# Antibody variants against an HTH HARE-type domain-containing protein

The target is an HTH HARE-type domain-containing protein from Planctomycetota.

Target sequence: MQRELDRRLSQVDELVAERESLLARLEELDSQIAAAGGPAGPGRPRKVSGRRTRSAGRARGTGVGRKRPKNSMSLAEAMQKLLRNKTMSVTEIASAVQKAGYRTNAENFRTIVNQTLIKDDRFKKVARGQYTAA

Starting antibody Fv, with VH and VL each numbered sequentially: VH: QVQLVQSGAEVKKPGASVKVSCKAFGYNFTNKFIHWVRQAPGQGLEWVGWIVPGSGETKYAQKFQGRVTMTRDTSISTAYMELSRLRSDDTAVYYCARRNKIGIYEMFGVWGQGTMVTVSS VL: DIQMTQSPSSVSASVGDRVTIACRASQDISKNLNWYQQRPGKAPQLLIYAASTLQSGVPSRFSGSGSGTDFTLTINSLQPEDFATYYCQQMYSVVITFGGGTKLEIK

Modelled complex:
Amino acid sequence: MQRELDRRLSQVDELVAERESLLARLEELDSQIAAAGGPAGPGRPRKVSGRRTRSAGRARGTGVGRKRPKNSMSLAEAMQKLLRNKTMSVTEIASAVQKAGYRTNAENFRTIVNQTLIKDDRFKKVARGQYTAA
Amino acid sequence: QVQLVQSGAEVKKPGASVKVSCKAFGYNFTNKFIHWVRQAPGQGLEWVGWIVPGSGETKYAQKFQGRVTMTRDTSISTAYMELSRLRSDDTAVYYCARRNKIGIYEMFGVWGQGTMVTVSS
Amino acid sequence: DIQMTQSPSSVSASVGDRVTIACRASQDISKNLNWYQQRPGKAPQLLIYAASTLQSGVPSRFSGSGSGTDFTLTINSLQPEDFATYYCQQMYSVVITFGGGTKLEIK
């Protein structure tokens, strides 16, 4: 059961990465068209009435902030420390970084971890569903 | 305006060592892998290894294991590659390249200009 | 290590021609395939990443295709500045490998 769940999540993670690449390419094309004096394209779909989940990360409140725990380091820093000389899946990273003391109230924390692995240059995919850090 | 600027050409005798530098401009040096790639005259590209400037962690191609050492000085945004016990077949242009990442896809988006190292008697 | 095999090793072509260069990986690398152009005496430059995505500033006459083990770089309507050597590269593994290169020469 755990292996099947990991397989399904890995398939989704790869589709998310492909989508992000296509969106980055679309943004690049829009910029090139604008530089050439062309019209603004439709671009990347904007949130319509929906809310995007904010990146998990820093809690900056004076202690009054609702539902955002304070951490001594960013999620990317915590993941980088965790992954030193190790290779882990998205699911393993999400579990292990919390066990190492990273505090979060996010319902979708695994998704936030996956987005961090995709966006932050400190991380490298080294096999299907397996990541390491610098 | 991202740029990698390498040290000048070197002429060495067999058995010597060479240390090539690669200074980074226009980005946060500590967060991006620096790779080293060489090219013997008339030949193809050959990966030597990588270093992560933030941690100093390295990986070397098996062929160079034991002869190459990659280091960095983060205070001056500079990566180094040292190759020891030089042989005539180490004659090549040595490039540094920055790993770029879009999603899970990686590429060398920025290259240094190259450093010619000639090993001759 | 993942071996990358390019073919042909050289091509003679004329301005205006269409040229196709092949690259084969020794194992499935999905779309983790990059193409570089190297003009004589210059550093390589990124041309295509993720098998088919053009780097910013690369003319649309260049295209890439493929996934898995078989990949193709196509240059439509060859221009004088396209006479260079082309390399494929995988970064799927932590050990980086390049194809042997394809030298494109003017006929």

All structures and binding outcomes here are computational predictions, and none has been measured.

## 1. VH R99→V

Predicted affinity rises with VH R99→V in CDR-H3. The arginine hydrogen-bonds to the backbone of target D121, whereas valine makes no steady target contact, so the contacts do not explain the gain. This mutant becomes the template, the best design so far and the basis for the next replacement.

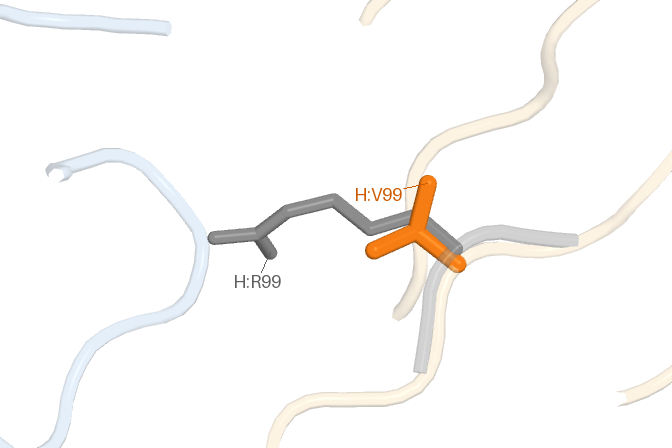
VH R99→V, with the old binder overlaid on the new pose, the old side chain gray and the new orange; target residues, otherwise blue, are too distant to appear. In every panel, a dashed line is a polar contact in that particular model; the discussion ignores those that don't recur across predictions.

## 2. VH V52→Y

VH V52→Y, in CDR-H2, is predicted to stabilize the complex greatly. Valine only grazes target Q80 and A134, while tyrosine rests against R122. Its larger ring probably reaches a surface that valine cannot. CDR-H3 also gains contacts, VH I102 with target R25 and VH I104 with target K125. The tyrosine is carried forward in the template.

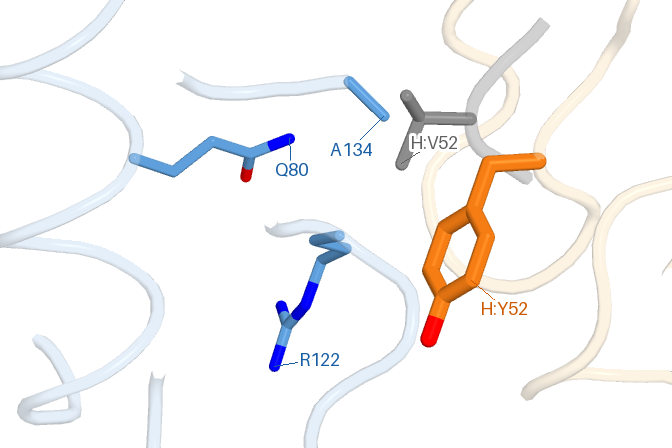
VH V52→Y with target Q80, R122 and A134.

## 3. VL V94→P

With VL V94→P in CDR-L3, the antibody is far less likely to bind, by the model. Valine sits against target K124, but proline only skims K124, T132 and A134. VH E106 and VL S93 pick up contacts with target K124, evidently without compensating. Proline restricts the backbone and may distort this loop. The template keeps valine.

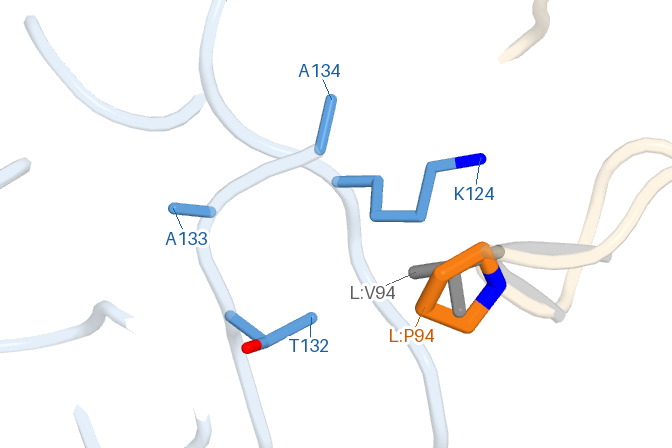
VL V94→P with target K124, T132, A133 and A134.

## 4. VH G103→D

Predicted affinity falls sharply with VH G103→D in CDR-H3. The glycine lightly touches target E20, S21, A24 and I118. The mutant cannot be placed reliably, so its contacts are unknown. Aspartate may crowd the site, repel target E20 or disfavor a backbone bend that glycine allows. Glycine stays.

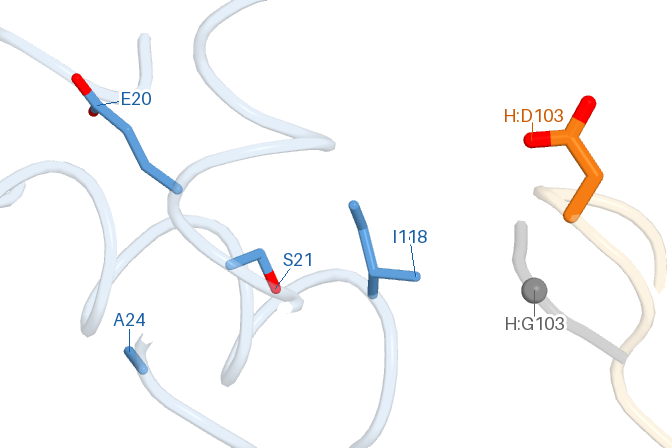
VH G103→D with target E20, S21, A24 and I118.

## 5. VH Y105→W

The CDR-H3 replacement VH Y105→W is predicted to destabilize the complex severely. Tyrosine hydrogen-bonds to E18 and lies against S21 on a target helix. Tryptophan keeps only a faint contact with S21, although VL V94 gains one with target A134. The bulkier ring lacks the hydroxyl and may fit the helix poorly. The template is unchanged.

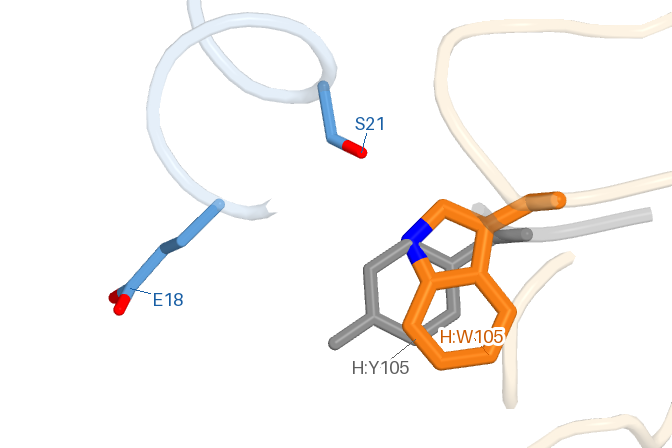
VH Y105→W with target E18 and S21.

## 6. VH I104→Q

By the model, VH I104→Q in CDR-H3 makes binding much less likely. Isoleucine nestles against target I118 and K125 while its backbone hydrogen-bonds to S21. Glutamine merely brushes S21 and K125, and VH I102 loses its contact with target R25. A polar amide is probably a poor match for the hydrocarbon of I118 and the K125 stem. Isoleucine is retained.

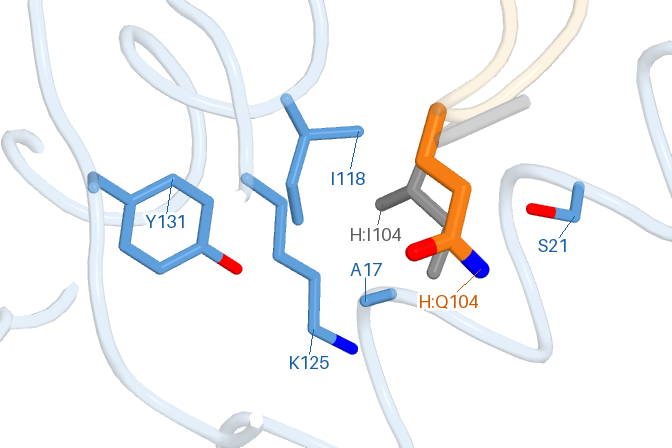
VH I104→Q with target A17, S21, I118, K125 and Y131.

## 7. VH N31→S and VH V99→R

Together, VH N31→S and VH V99→R raise predicted affinity. In CDR-H1, serine touches target D121 as lightly as asparagine does. The restored arginine replaces valine's marginal contact with hydrogen bonds to the backbone of target D121 and F123. Elsewhere, VH I104, VH E106 and VL Y92 gain packing against target A17, K124 and K125, respectively.

Arginine may suit the interface better now that VH Y52 is present, but neither replacement can be credited alone. Both enter the template.

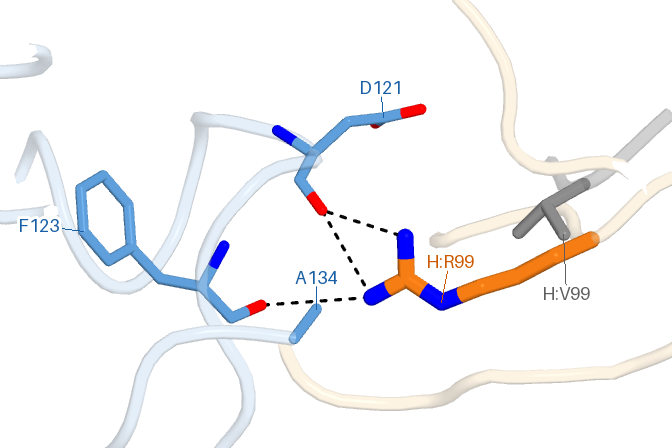
VH V99→R with target D121, F123 and A134.

## 8. VH R99→T

VH R99→T brings a large fall in predicted affinity. Arginine's bonds to the backbone of target D121 and F123 give way to a glancing contact with D121. VH I104 also loses target A17, and VH Y105 loses E18. New contacts from VH K32, VL L54 and VL S56 do not offset this.

Arginine's reach seems to help seat CDR-H3 in this template, so it stays. Because valine outperforms it in mutant 1, its value probably depends on the surrounding residues.

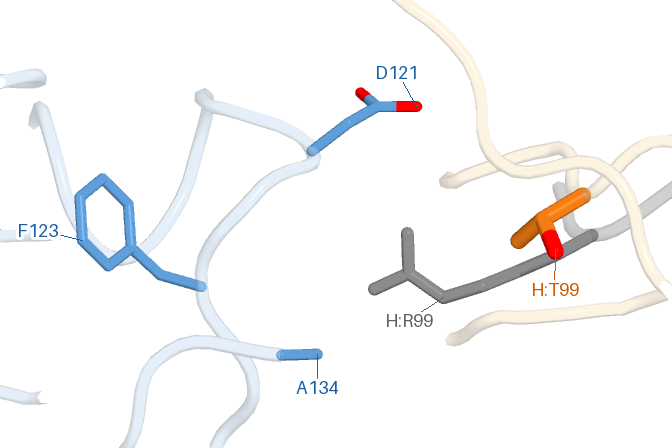
VH R99→T with target D121, F123 and A134.

## 9. VH Y105→E

The VH Y105→E mutant is far less likely to bind, by the model. Tyrosine hydrogen-bonds to target E18 and leans on E18 and S21, whereas glutamate holds no lasting contact. The salt bridge from VL K31 to target E18 also disappears, as does some packing by VH I104 and VL Y92, although VH R99 gains a salt bridge with target D121. Repulsion between the new carboxylate and E18 is a plausible cause. The template keeps tyrosine.

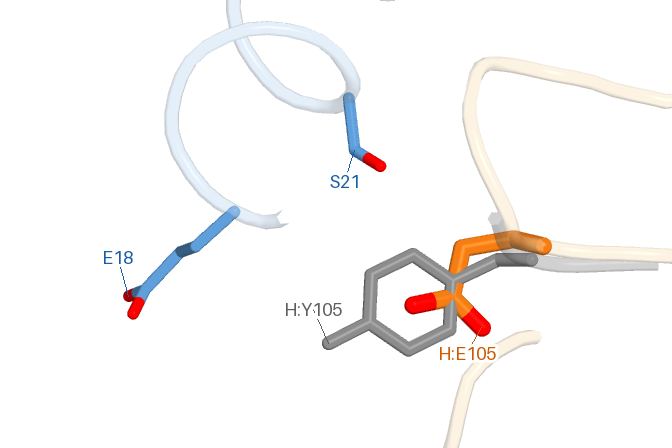
VH Y105→E with target E18 and S21.

## 10. VH I104→M

Strong destabilization is predicted for VH I104→M. Of isoleucine's contacts with target A17, S21, I118 and K125, methionine keeps only K125, and the binding pose shifts. VH W50 loses target A134, while VH R99 and VH K101 lose bonds to the backbone of target F123 and L117, respectively. New polar contacts with target Q80 and D121 do not compensate. Methionine is also hydrophobic, so isoleucine's branched shape probably matters. The replacement is dropped.

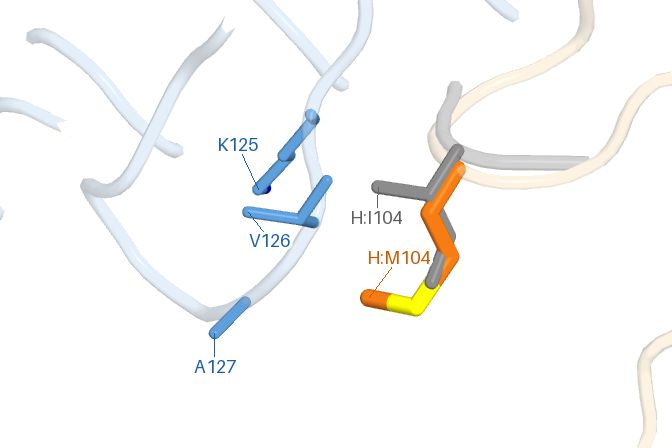
VH I104→M, with the old binder overlaid on the new pose, beside target K125, V126 and A127.

## 11. VH I104→S and VL S56→Q

Predicted affinity falls steeply when VH I104→S is paired with VL S56→Q. Of isoleucine's partners, the small serine retains only target K125, and VH R99, VH K101 and VH I102 also lose contacts. In CDR-L2, glutamine preserves the hydrogen bond to target Q32 and adds packing there, while polar contacts form elsewhere with Q80, D121 and K124. Mutants 6 and 10 make the lost isoleucine a reasonable suspect, but this pair does not separate the effects. Neither replacement is kept.

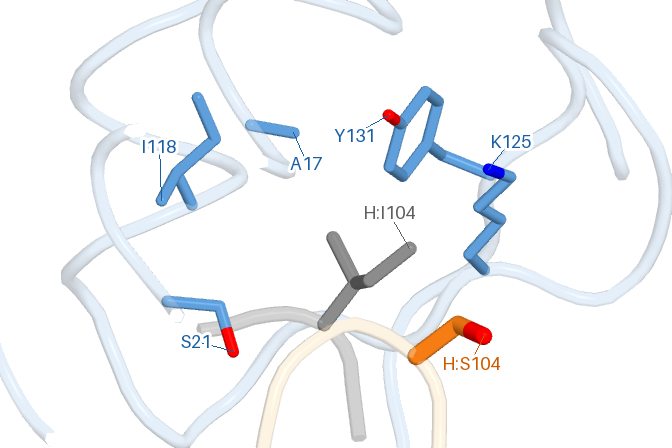
VH I104→S with target A17, S21, I118, K125 and Y131.

## 12. VL Y92→D

VL Y92→D, in CDR-L3, is predicted to destabilize the complex. Tyrosine lies along the target strand at K125, V126 and A127 and hydrogen-bonds to the A127 backbone. Aspartate only grazes K124 through V126, and VH I104 loses target A17. The short, charged side chain probably cannot cover the strand as the ring does. Tyrosine remains.

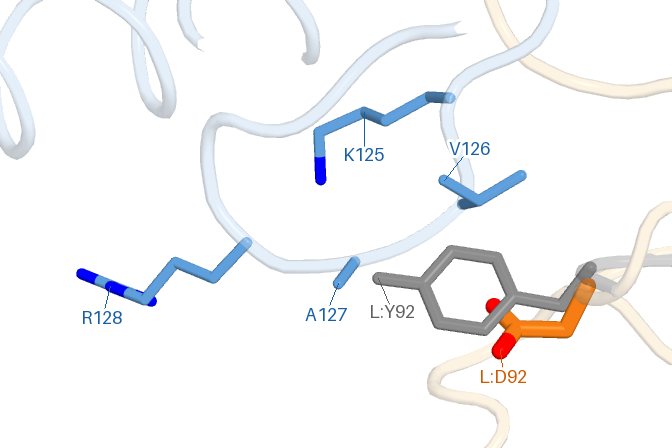
VL Y92→D with target K125, V126, A127 and R128.

## 13. VH W50→F and VH E106→Y

Combining VH W50→F with VH E106→Y makes binding far less likely, by the model. In the template, the CDR-H2 tryptophan contacts target A134, and the CDR-H3 glutamate lies against K124 and forms a salt bridge with it. No dependable binding arrangement emerges for the mutant. The smaller ring, the lost charge or both could be responsible. The template stands.

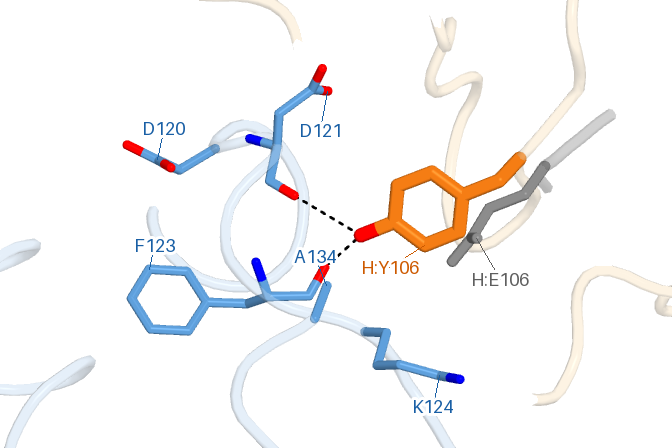
VH E106→Y with target D120, D121, F123, K124 and A134.

## 14. VL S93→G

Predicted affinity is essentially unchanged by VL S93→G in CDR-L3. Both residues hydrogen-bond to target K124 through their own backbone, which likely explains why the side chain is dispensable. With no clear gain, the template keeps serine.

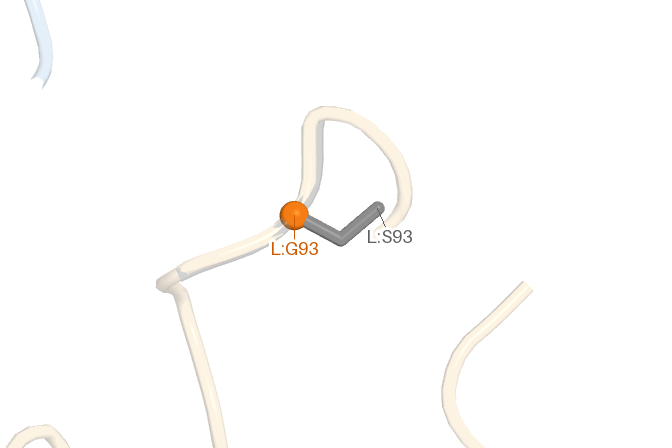
VL S93→G, with no target residue near enough to be drawn.

## The best design and what the target wants

Mutant 7 is the best design overall, with a confidently modelled interface and predicted affinity far above the start. It differs from the start only by VH N31→S and VH V52→Y, since VH position 99 returns to arginine.

Its sequence: VH: QVQLVQSGAEVKKPGASVKVSCKAFGYNFTSKFIHWVRQAPGQGLEWVGWIYPGSGETKYAQKFQGRVTMTRDTSISTAYMELSRLRSDDTAVYYCARRNKIGIYEMFGVWGQGTMVTVSS VL: DIQMTQSPSSVSASVGDRVTIACRASQDISKNLNWYQQRPGKAPQLLIYAASTLQSGVPSRFSGSGSGTDFTLTINSLQPEDFATYYCQQMYSVVITFGGGTKLEIK

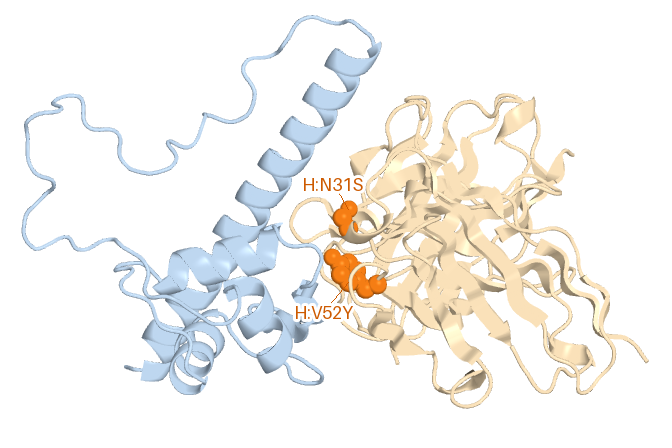
The whole complex, with the target pale blue, the binder pale orange and the changed side chains VH S31 and VH Y52 as orange spheres.

The predictions favor a CDR-H3 that spans the target's A17–R25 helical face and its L117–K125 segment. They prefer a branched hydrophobic side chain at VH I104, a hydroxyl-bearing ring at VH Y105 facing target E18, and glycine over aspartate at VH position 103. The long, basic VH K101 and VH R99 bond to the target backbone, though the lysine is untested and the arginine's advantage appears to depend on context.

Around this loop, the model favors tyrosine at VH position 52, against target R122, and at VL position 92, along the target strand. VH W50 and the acidic VH E106 are best retained, although they are tested only together. VL S93 tolerates the loss of its side chain.

The predictions disfavor new acidic residues near target E18 and E20 or at VL position 92, and polar or unbranched substitutes for VH I104. They also count against tryptophan at VH position 105, threonine at VH position 99 and proline at VL position 94.